# A nanobody against the flagellar protein FliT

An aspartate stands out on one helix of the flagellar protein FliT, offering a charged hydrogen-bond acceptor beside a hydrophobic patch. The structures and binding effects described here were computed, not measured, and may be mistaken.

Target sequence: MKKNELNHALTPEPLRSINQEIAELLEQEDDGQKYAQLLGLVESRDNIIQSHLNALDGEPRRHFAEQELEVNNRLMEMAQSLLKSAKQDVTQFVRSQAAIKKYK

Starting nanobody: EVQLQASGGGLVQAGGSLRLSCAASGSLALLYSVAWYRQSPGKERELVAKSTDGSTTYADSVKGRFTISNDAAKNTVDLQMNSLKPEDTAVYYCNADPYQVLFLSPQRGDVWGQGTQVTVSS

Co-folded model of the target and the binder:
């Protein structure tokens, strides 16, 4: 099983599992359904992140959010060619660098 | 995707109190900061109170009289306004700046609610 670049020490188990599914999807050949499958997984991922943030407060919440912004940058990099070939406007996805500075 | 709805405005006599509420369509936990602004006729919109990850700031003109707080049960950010003065008369707006941790984020930058009128009579 390959190391998952989307997981970190603070990643909760449900998020860790969905990140594994995303990493495996992105390694597969595109049979024309890869973009739709990625969107479904990312929607589930966002819901899990939302629920986990809800369970945190204060500094633990901020630390988790900071880590997840770095993960979003990595996910964008991993998915970039797929998003471009699907003719998606990548500006609608999270652009994390300014937000990371804000949350420090 | 977050939407804000401000409410609780009205007419109150000087020295009175009023509580404004800003209801959020999504979880308050997704918001990095929430703020109340106000705008009087002919003036620029000004910051009144801001809550950022539990830390609060206030405009000098309202310190000691206004308190911003979260109500997790109602999923609102409230502004308690005490010792009101005629110069507090304005349209009050709530504003939120979400954590940008969700990968699918069709809205960029901060979000504004519709205003609620506060009128303080002398």
């Amino acid at each position: 099983m390959k190391k998952n670049e989307l997981n970190h020490a603070l990643t909760p188990e449900p998020l860790r599992s969905i990140n594994q599914e995303i990493a495996e999807l992105l390694e597969q050949e595109d049979d024309g359904q890869k973009y739709a499958q990625l969107l479904g997984l990312v929607e589930s991922r966002d819901n899990i992140i939302q629920s986990h943030l809800n369970a945190l407060d204060g500094e633990p919440r901020r630390h988790f959010a900071e880590q997840e912004l770095e993960v979003n940058n990595r996910l964008m990099e991993m998915a970039q060619s797929l998003l471009k070939s699907a003719k998606q406007d990548v500006t609608q996805f999270v652009r994390s660098q300014a937000a990371i500075k804000k949350y420090k | 995707e977050v939407q804000l709805q401000a409410s609780g405005g009205g007419l109150v006599q000087a020295g009175g109190s009023l509580r404004l509420s800003c209801a959020a369509s999504g979880s308050l936990a997704l918001l990095y900061s929430v703020a109340w602004y106000r705008q009087s006729p002919g003036k620029e919109r000004e910051l009144v109170a801001k809550s950022t990850d539990g830390s609060t700031t206030y405009a000098d003109s309202v310190k000691g009289r206004f308190t911003i707080s979260n109500d997790a049960a109602k999923n609102t950010v409230d502004l308690q306004m005490n010792s009101l003065k005629p110069e507090d008369t304005a349209v009050y707006y709530c504003n939120a700046d979400p954590y940008q941790v969700l990968f699918l984020s069709p809205q960029r930058g901060d979000v504004w609610g519709q205003g609620t009128q506060v009128t303080v009579s002398s």

Numbering is sequential along each chain, not by an antibody scheme. In the starting model, that aspartate, FliT Asp46, hydrogen-bonded to the nanobody backbone at Phe103 and Leu104 in CDR3. Each mutant was made from the parent, the best design so far, and its changes were kept only where stated.

## 1. A29Y, Y32A, F103S

In CDR1, Ala29 touched FliT Asn54, and Tyr32 met FliT Lys102 and Tyr103. CDR3's Phe103 lay against FliT Val42, Asn72, Leu75, Met76 and Phe93. The prediction for these changes was strongly unfavorable. No reliable pose emerged; stripping the ring from that hydrophobic patch was a plausible cause, though not isolated.

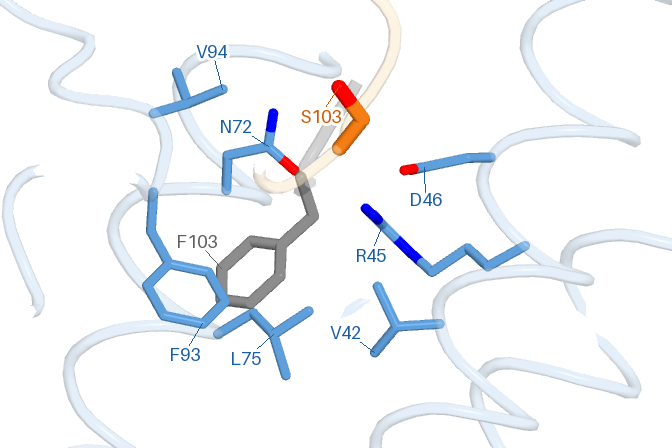
F103S overlaid on the parent's pose near FliT Val42, Leu75 and Phe93, with the old side chain gray, the new orange and target residues blue. In every panel, a dashed line is a polar contact in that particular model; the text follows the consensus of the predictions, so the two can differ.

## 2. Y99F, L102G

In CDR3, Tyr99 rested on FliT Arg61, Ala65 and Tyr103, and Leu102 on FliT Asp46 and Ile49. The mutant was predicted to be a worse binder. Its placement was uncertain, and either the lost hydroxyl or glycine's flexibility and missing side chain could have contributed.

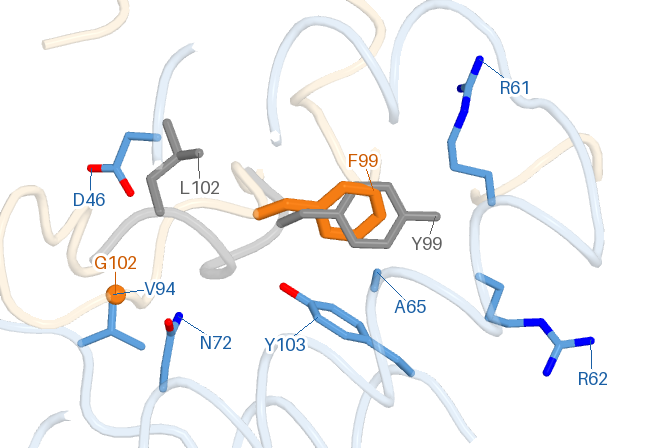
Y99F and L102G overlaid on the parent's pose near FliT Asp46, Arg61 and Ala65.

## 3. Q100D, F103D, L104P

Besides the nanobody's Phe103, these changes replaced Gln100, which touched FliT Ala99 and Tyr103, and Leu104, which covered FliT Val42, Glu43 and Phe93. The computed effect on binding was severely unfavorable. No dependable pose resulted. Acidic groups probably suited this surface poorly, and proline lacks the backbone NH that FliT Asp46 could accept.

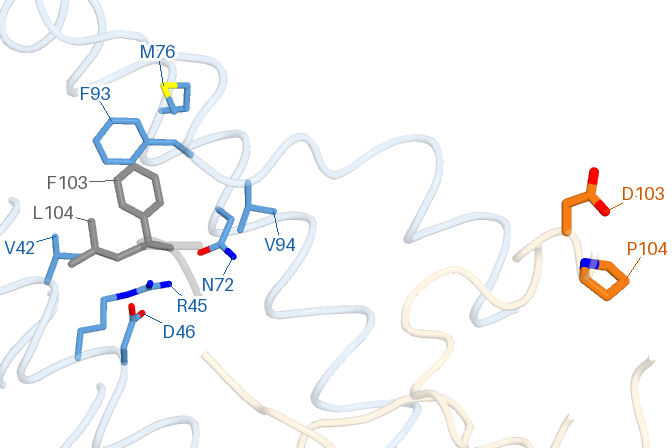
F103D and L104P overlaid on the parent's pose near FliT Val42, Asp46 and Phe93.

## 4. L104F

The nanobody's Leu104, against FliT Val42, Glu43 and Phe93, was now changed alone. With L104F, the modelled complex seemed about as tightly bound. The ring traded FliT Phe93 for Leu39 and kept the backbone bond, while the pose shifted and nanobody Tyr32 lost its contacts. Gains and losses apparently balanced.

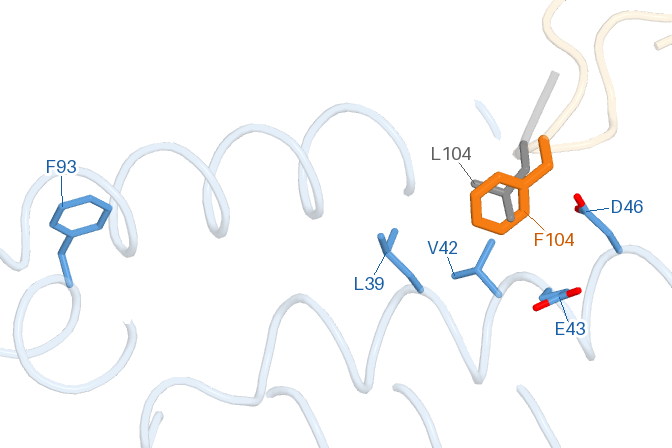
L104F beside FliT Leu39, Val42, Glu43 and Asp46.

## 5. A29M, S105N, R108W

Nanobody Ala29 touched FliT Asn54; in CDR3, Ser105 grazed FliT Gln92 and Arg108 hydrogen-bonded to the backbone of FliT Phe93. Modelled with the target, this mutant was seemingly a weaker binder. Without a trustworthy pose, no single change could be blamed.

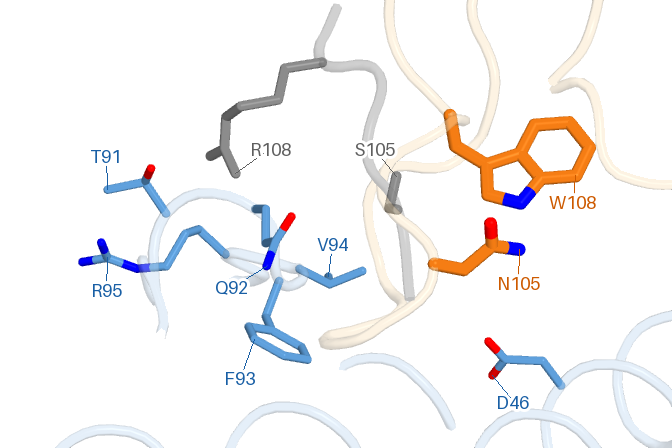
R108W and S105N overlaid on the parent's pose near FliT Gln92 and Phe93.

## 6. Q107N

Gln107 in CDR3 had no stable contact with FliT. Shortening it was predicted to be favorable, and this mutant became the parent. Asparagine made no stable contact either, so the interface did not explain the gain.

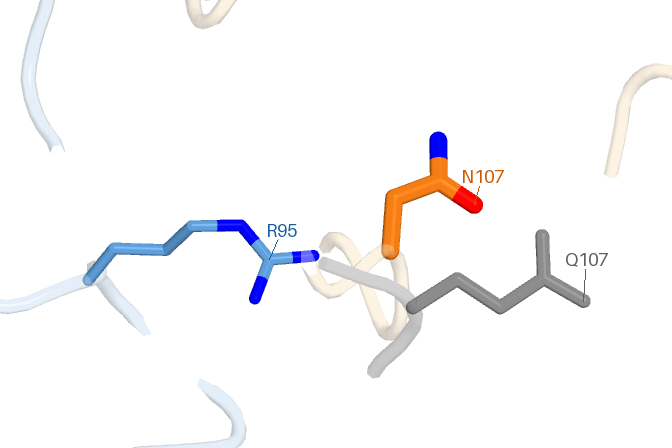
Q107N near FliT Arg95.

## 7. Y32D, L104F

In this parent, nanobody Tyr32 leaned on FliT Tyr103, while nanobody Leu104 kept its original partners. The calculation pointed to a worse binder. The pose shifted, the new aspartate found no steady partner, and the phenylalanine again reached FliT Leu39. Since L104F had been neutral earlier, Y32D was the likelier cause.

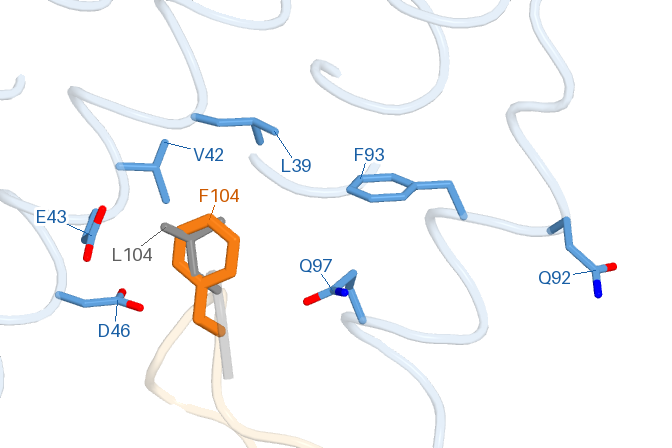
L104F among FliT Leu39, Val42, Glu43 and Phe93.

## 8. V101Q, L104P

CDR3's Val101 nestled against FliT Ile49, Ala65 and Glu68, and the backbone of its Leu104 bonded to FliT Asp46. The predicted effect on binding was very unfavorable. The nanobody could not be placed reliably; a longer polar side chain, proline's missing NH, or both may have been responsible.

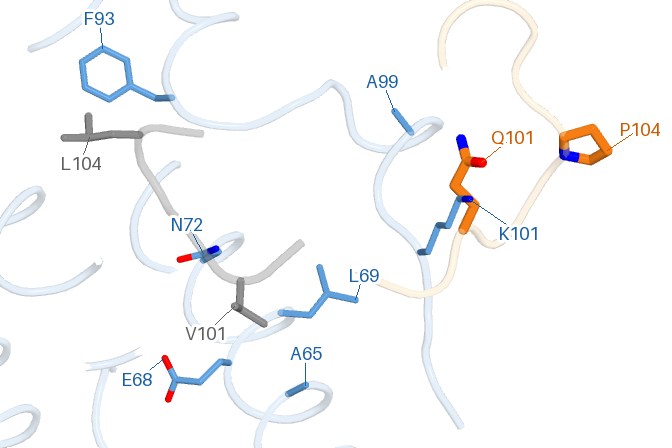
V101Q and L104P overlaid on the parent's pose near FliT Ala65, Glu68 and Phe93.

## 9. L102H, L104I

Nanobody Leu102 touched FliT Asp46, Ile49 and Gln50, and Leu104 covered FliT Val42, Glu43 and Phe93. With both replaced, the modelled complex seemed far more loosely bound. No convincing pose remained. Histidine's polarity or isoleucine's branching near the backbone might have disturbed the loop.

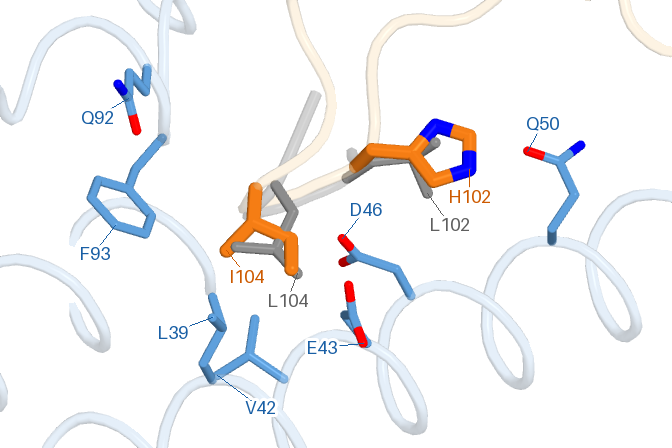
L104I and L102H near FliT Val42, Asp46 and Gln50.

## 10. A29L, L104D, R108K

On the nanobody, Ala29 met FliT Asn54, Leu104 sat by FliT Val42 and Glu43, and Arg108 no longer had a steady partner. In the model, this mutant appeared a much weaker binder. Its pose was unresolved, but a carboxylate beside FliT Glu43 and Asp46 would plausibly be repelled.

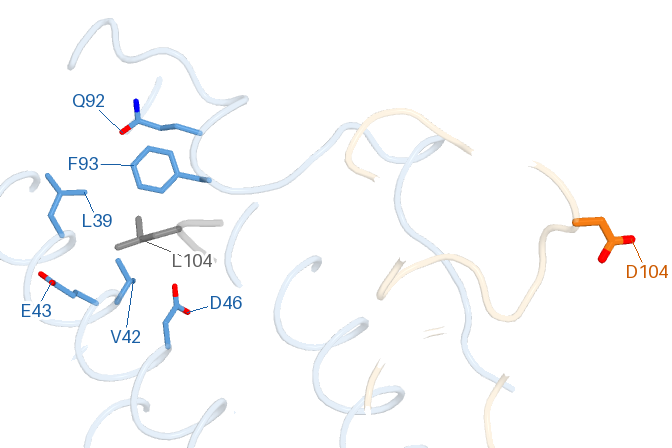
L104D overlaid on the parent's pose near FliT Val42, Glu43 and Asp46.

## 11. Y99E, R108W

The nanobody's Tyr99 lay on FliT Arg61, Ala65 and Tyr103, while its Arg108 lacked lasting contacts. The prediction for the pair was strongly unfavorable. There was no reliable pose. Glutamate perhaps could not replace the ring's packing despite the nearby arginine, though the tryptophan may also have mattered.

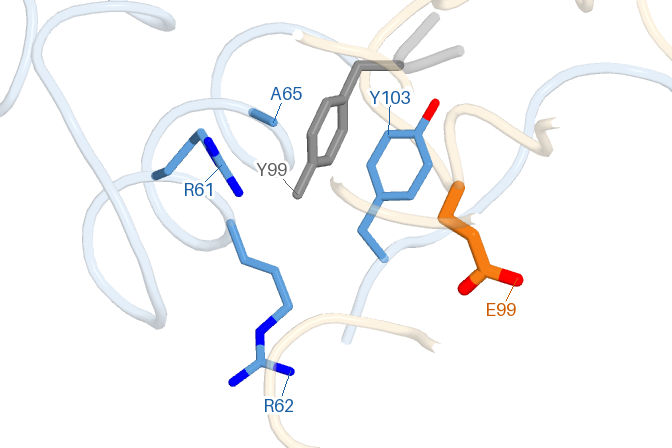
Y99E overlaid on the parent's pose near FliT Arg61, Ala65 and Tyr103.

## 12. D110N

Asp110 in CDR3 made no persistent contact with FliT. Its neutral counterpart was predicted to give a worse binder. Asparagine also found no partner, and nanobody Leu102 lost touch with FliT Gln50. Any role for the charge was presumably indirect.

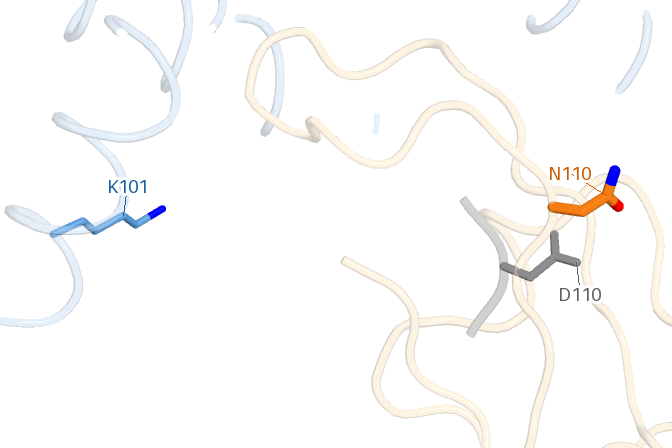
D110N near FliT Lys101.

## 13. L28Y

Leu28 in CDR1 had no steady partner on FliT. The computed effect of this lone change on binding was very unfavorable. No dependable pose emerged, and the contacts offered no explanation.

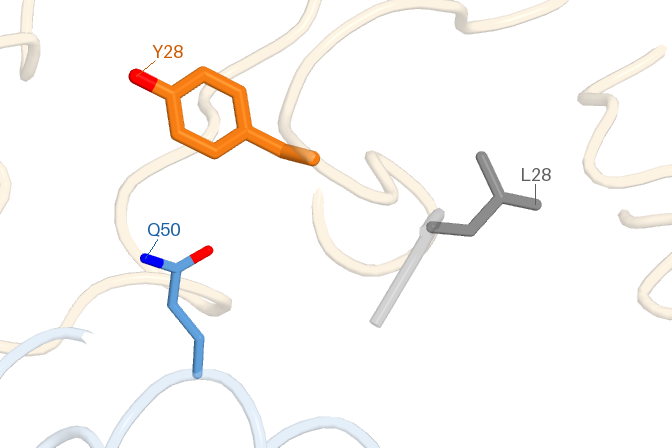
L28Y overlaid on the parent's pose near FliT Gln50.

## 14. L30Q

Leu30 in CDR1 rested against FliT Gln50 and Leu53. With L30Q, the modelled complex seemed much more loosely bound. The glutamine could not be placed with confidence, but the result suggested that this position needed hydrophobic packing.

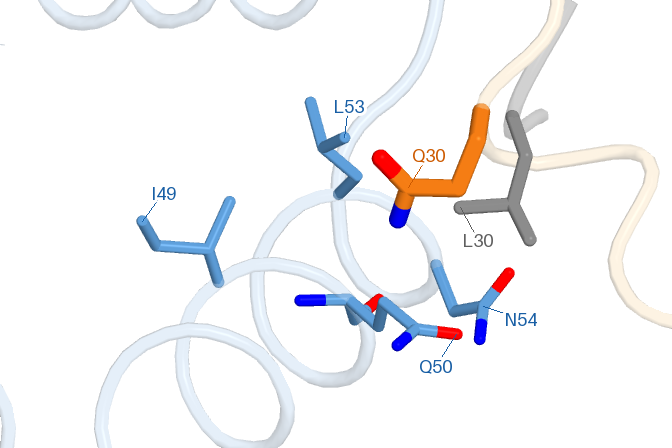
L30Q overlaid on the parent's pose near FliT Gln50 and Leu53.

## 15. L28Y, S33D

Neither Leu28 nor Ser33 in CDR1 touched FliT consistently. Modelled with the target, the double mutant was seemingly a far stronger binder, and it became the parent.

The pose shifted. Nanobody Tyr28 settled on FliT Arg61 and Ala65, Asp33 hydrogen-bonded to FliT Tyr103, Leu30 gained FliT Ala65 and Glu66, and the Leu31 backbone bonded to FliT Arg62. Because L28Y alone had hurt the same parent, adding S33D made the difference, perhaps by favoring a pose with room for the ring. Whether S33D would have helped alone was untested.

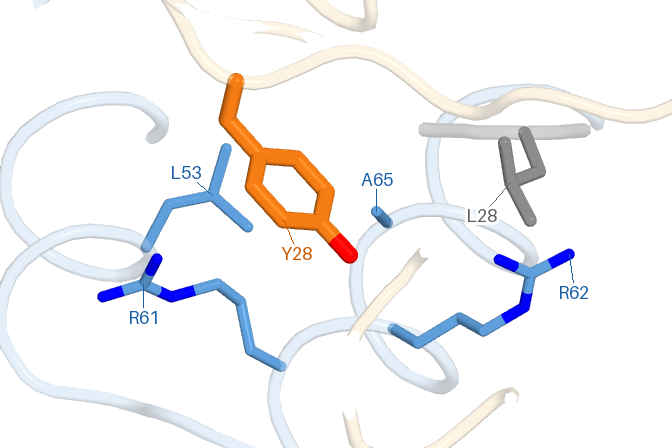
L28Y near FliT Arg61, Arg62 and Ala65, with the previous parent overlaid on the new pose.

## 16. T52H

Thr52 in CDR2 had no stable target contact. Histidine here was predicted to be highly unfavorable. It gained no steady partner, but the pose moved, breaking backbone bonds from nanobody Leu31 to FliT Arg62 and from nanobody Val101 to FliT Asn72. The harm therefore looked indirect.

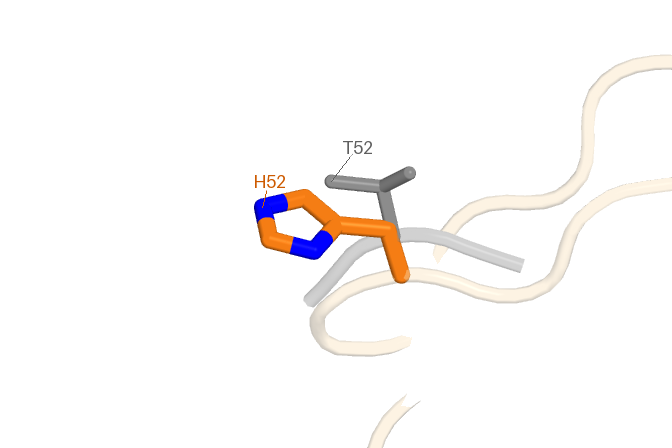
T52H, with the parent overlaid on the new pose and no FliT residue close enough to draw.

## 17. T52F, L102T

Nanobody Thr52 lacked a steady partner, whereas Leu102 touched FliT Asp46, Ile49 and Gln50. The calculation suggested a neutral pair of changes. Phenylalanine brushed FliT Tyr103, and threonine kept FliT Asp46 and Gln50 but lost Ile49. Unless the changes offset each other, bulk alone did not explain the earlier penalty for T52H.

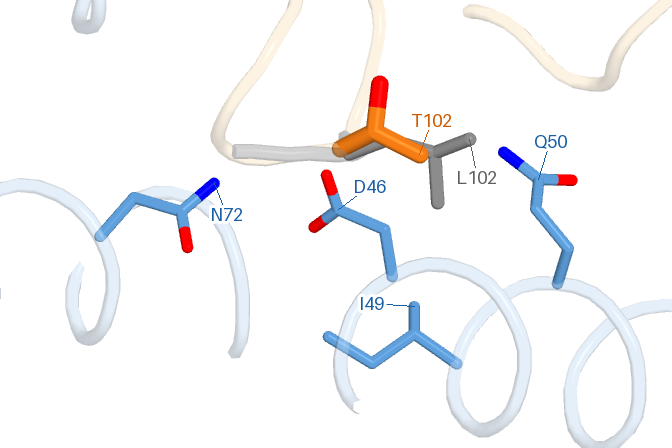
L102T beside FliT Asp46, Ile49 and Gln50.

## 18. L102I, F103G

In CDR3, Leu102 lay along FliT Asp46, Ile49 and Gln50, and Phe103 still covered the hydrophobic patch. The predicted effect on binding was severely unfavorable. No reliable pose survived. Losing the whole ring seemed a likelier cause than the conservative isoleucine, although the two were not separated.

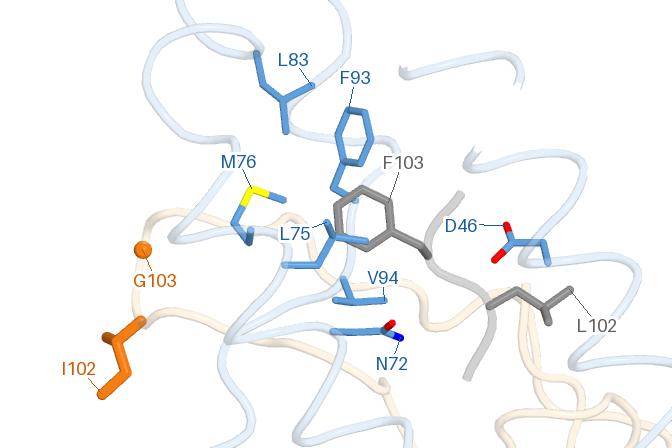
F103G and L102I overlaid on the parent's pose near FliT Leu75, Met76 and Phe93.

## 19. S27E, P98A, S105T

Ser27 in CDR1 and Pro98 in CDR3 now had no lasting contacts, and nanobody Ser105 only skimmed FliT Gln92, Phe93 and Val94. With these changes, the modelled complex seemed more tightly bound, and all were kept. Of the new side chains, only threonine grazed FliT, at Ser96. Framework Ala72 gained FliT Glu59, while nanobody Leu31 and Tyr32 lost hydrogen bonds, so the contacts did not clearly explain the gain.

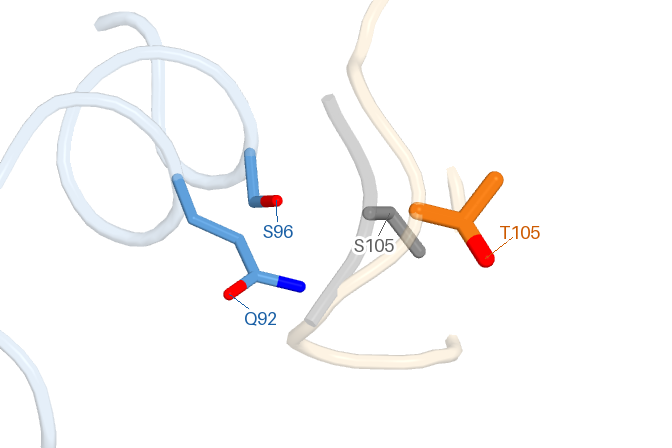
S105T near FliT Gln92 and Ser96.

## What the predictions favor

The last mutant was the best overall, predicted to bind far better than the start. It carried S27E, L28Y, S33D, P98A, S105T and Q107N.

Final nanobody: EVQLQASGGGLVQAGGSLRLSCAASGEYALLYDVAWYRQSPGKERELVAKSTDGSTTYADSVKGRFTISNDAAKNTVDLQMNSLKPEDTAVYYCNADAYQVLFLTPNRGDVWGQGTQVTVSS

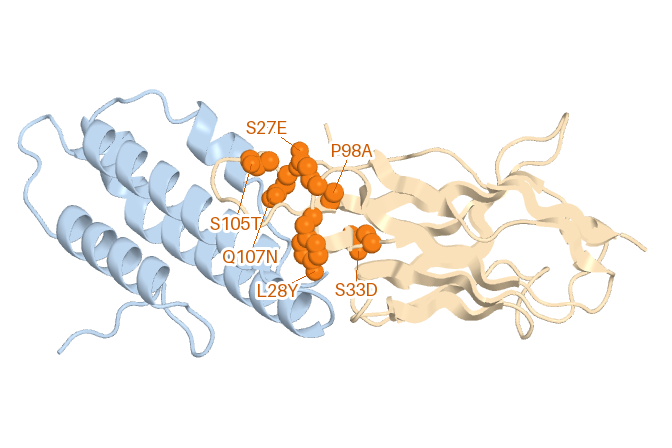
The final complex, with FliT pale blue, the nanobody pale orange and side chains differing from the start as orange spheres.

The predictions favored a hydrophobic CDR3 tip whose backbone could bond to FliT Asp46 and Asn72. That meant a compact Val101, an aromatic Phe103 against FliT Val42, Leu75, Met76 and Phe93, and leucine or phenylalanine at nanobody position 104. Nanobody position 102 apparently accepted threonine as well as leucine, and Tyr99 supplied further ring packing.

In CDR1, they favored a hydrophobic Leu30, and Tyr28 only alongside the acidic Asp33, which finally formed a salt bridge with FliT Lys104. Without any steady target contact, the nanobody's Asn107 and Asp110 were also preferred.

The models argued against glutamine at nanobody position 30 and histidine at 52. They also disfavored tiny or polar residues at 103 and proline or aspartate at 104, although that evidence came entirely from combined changes.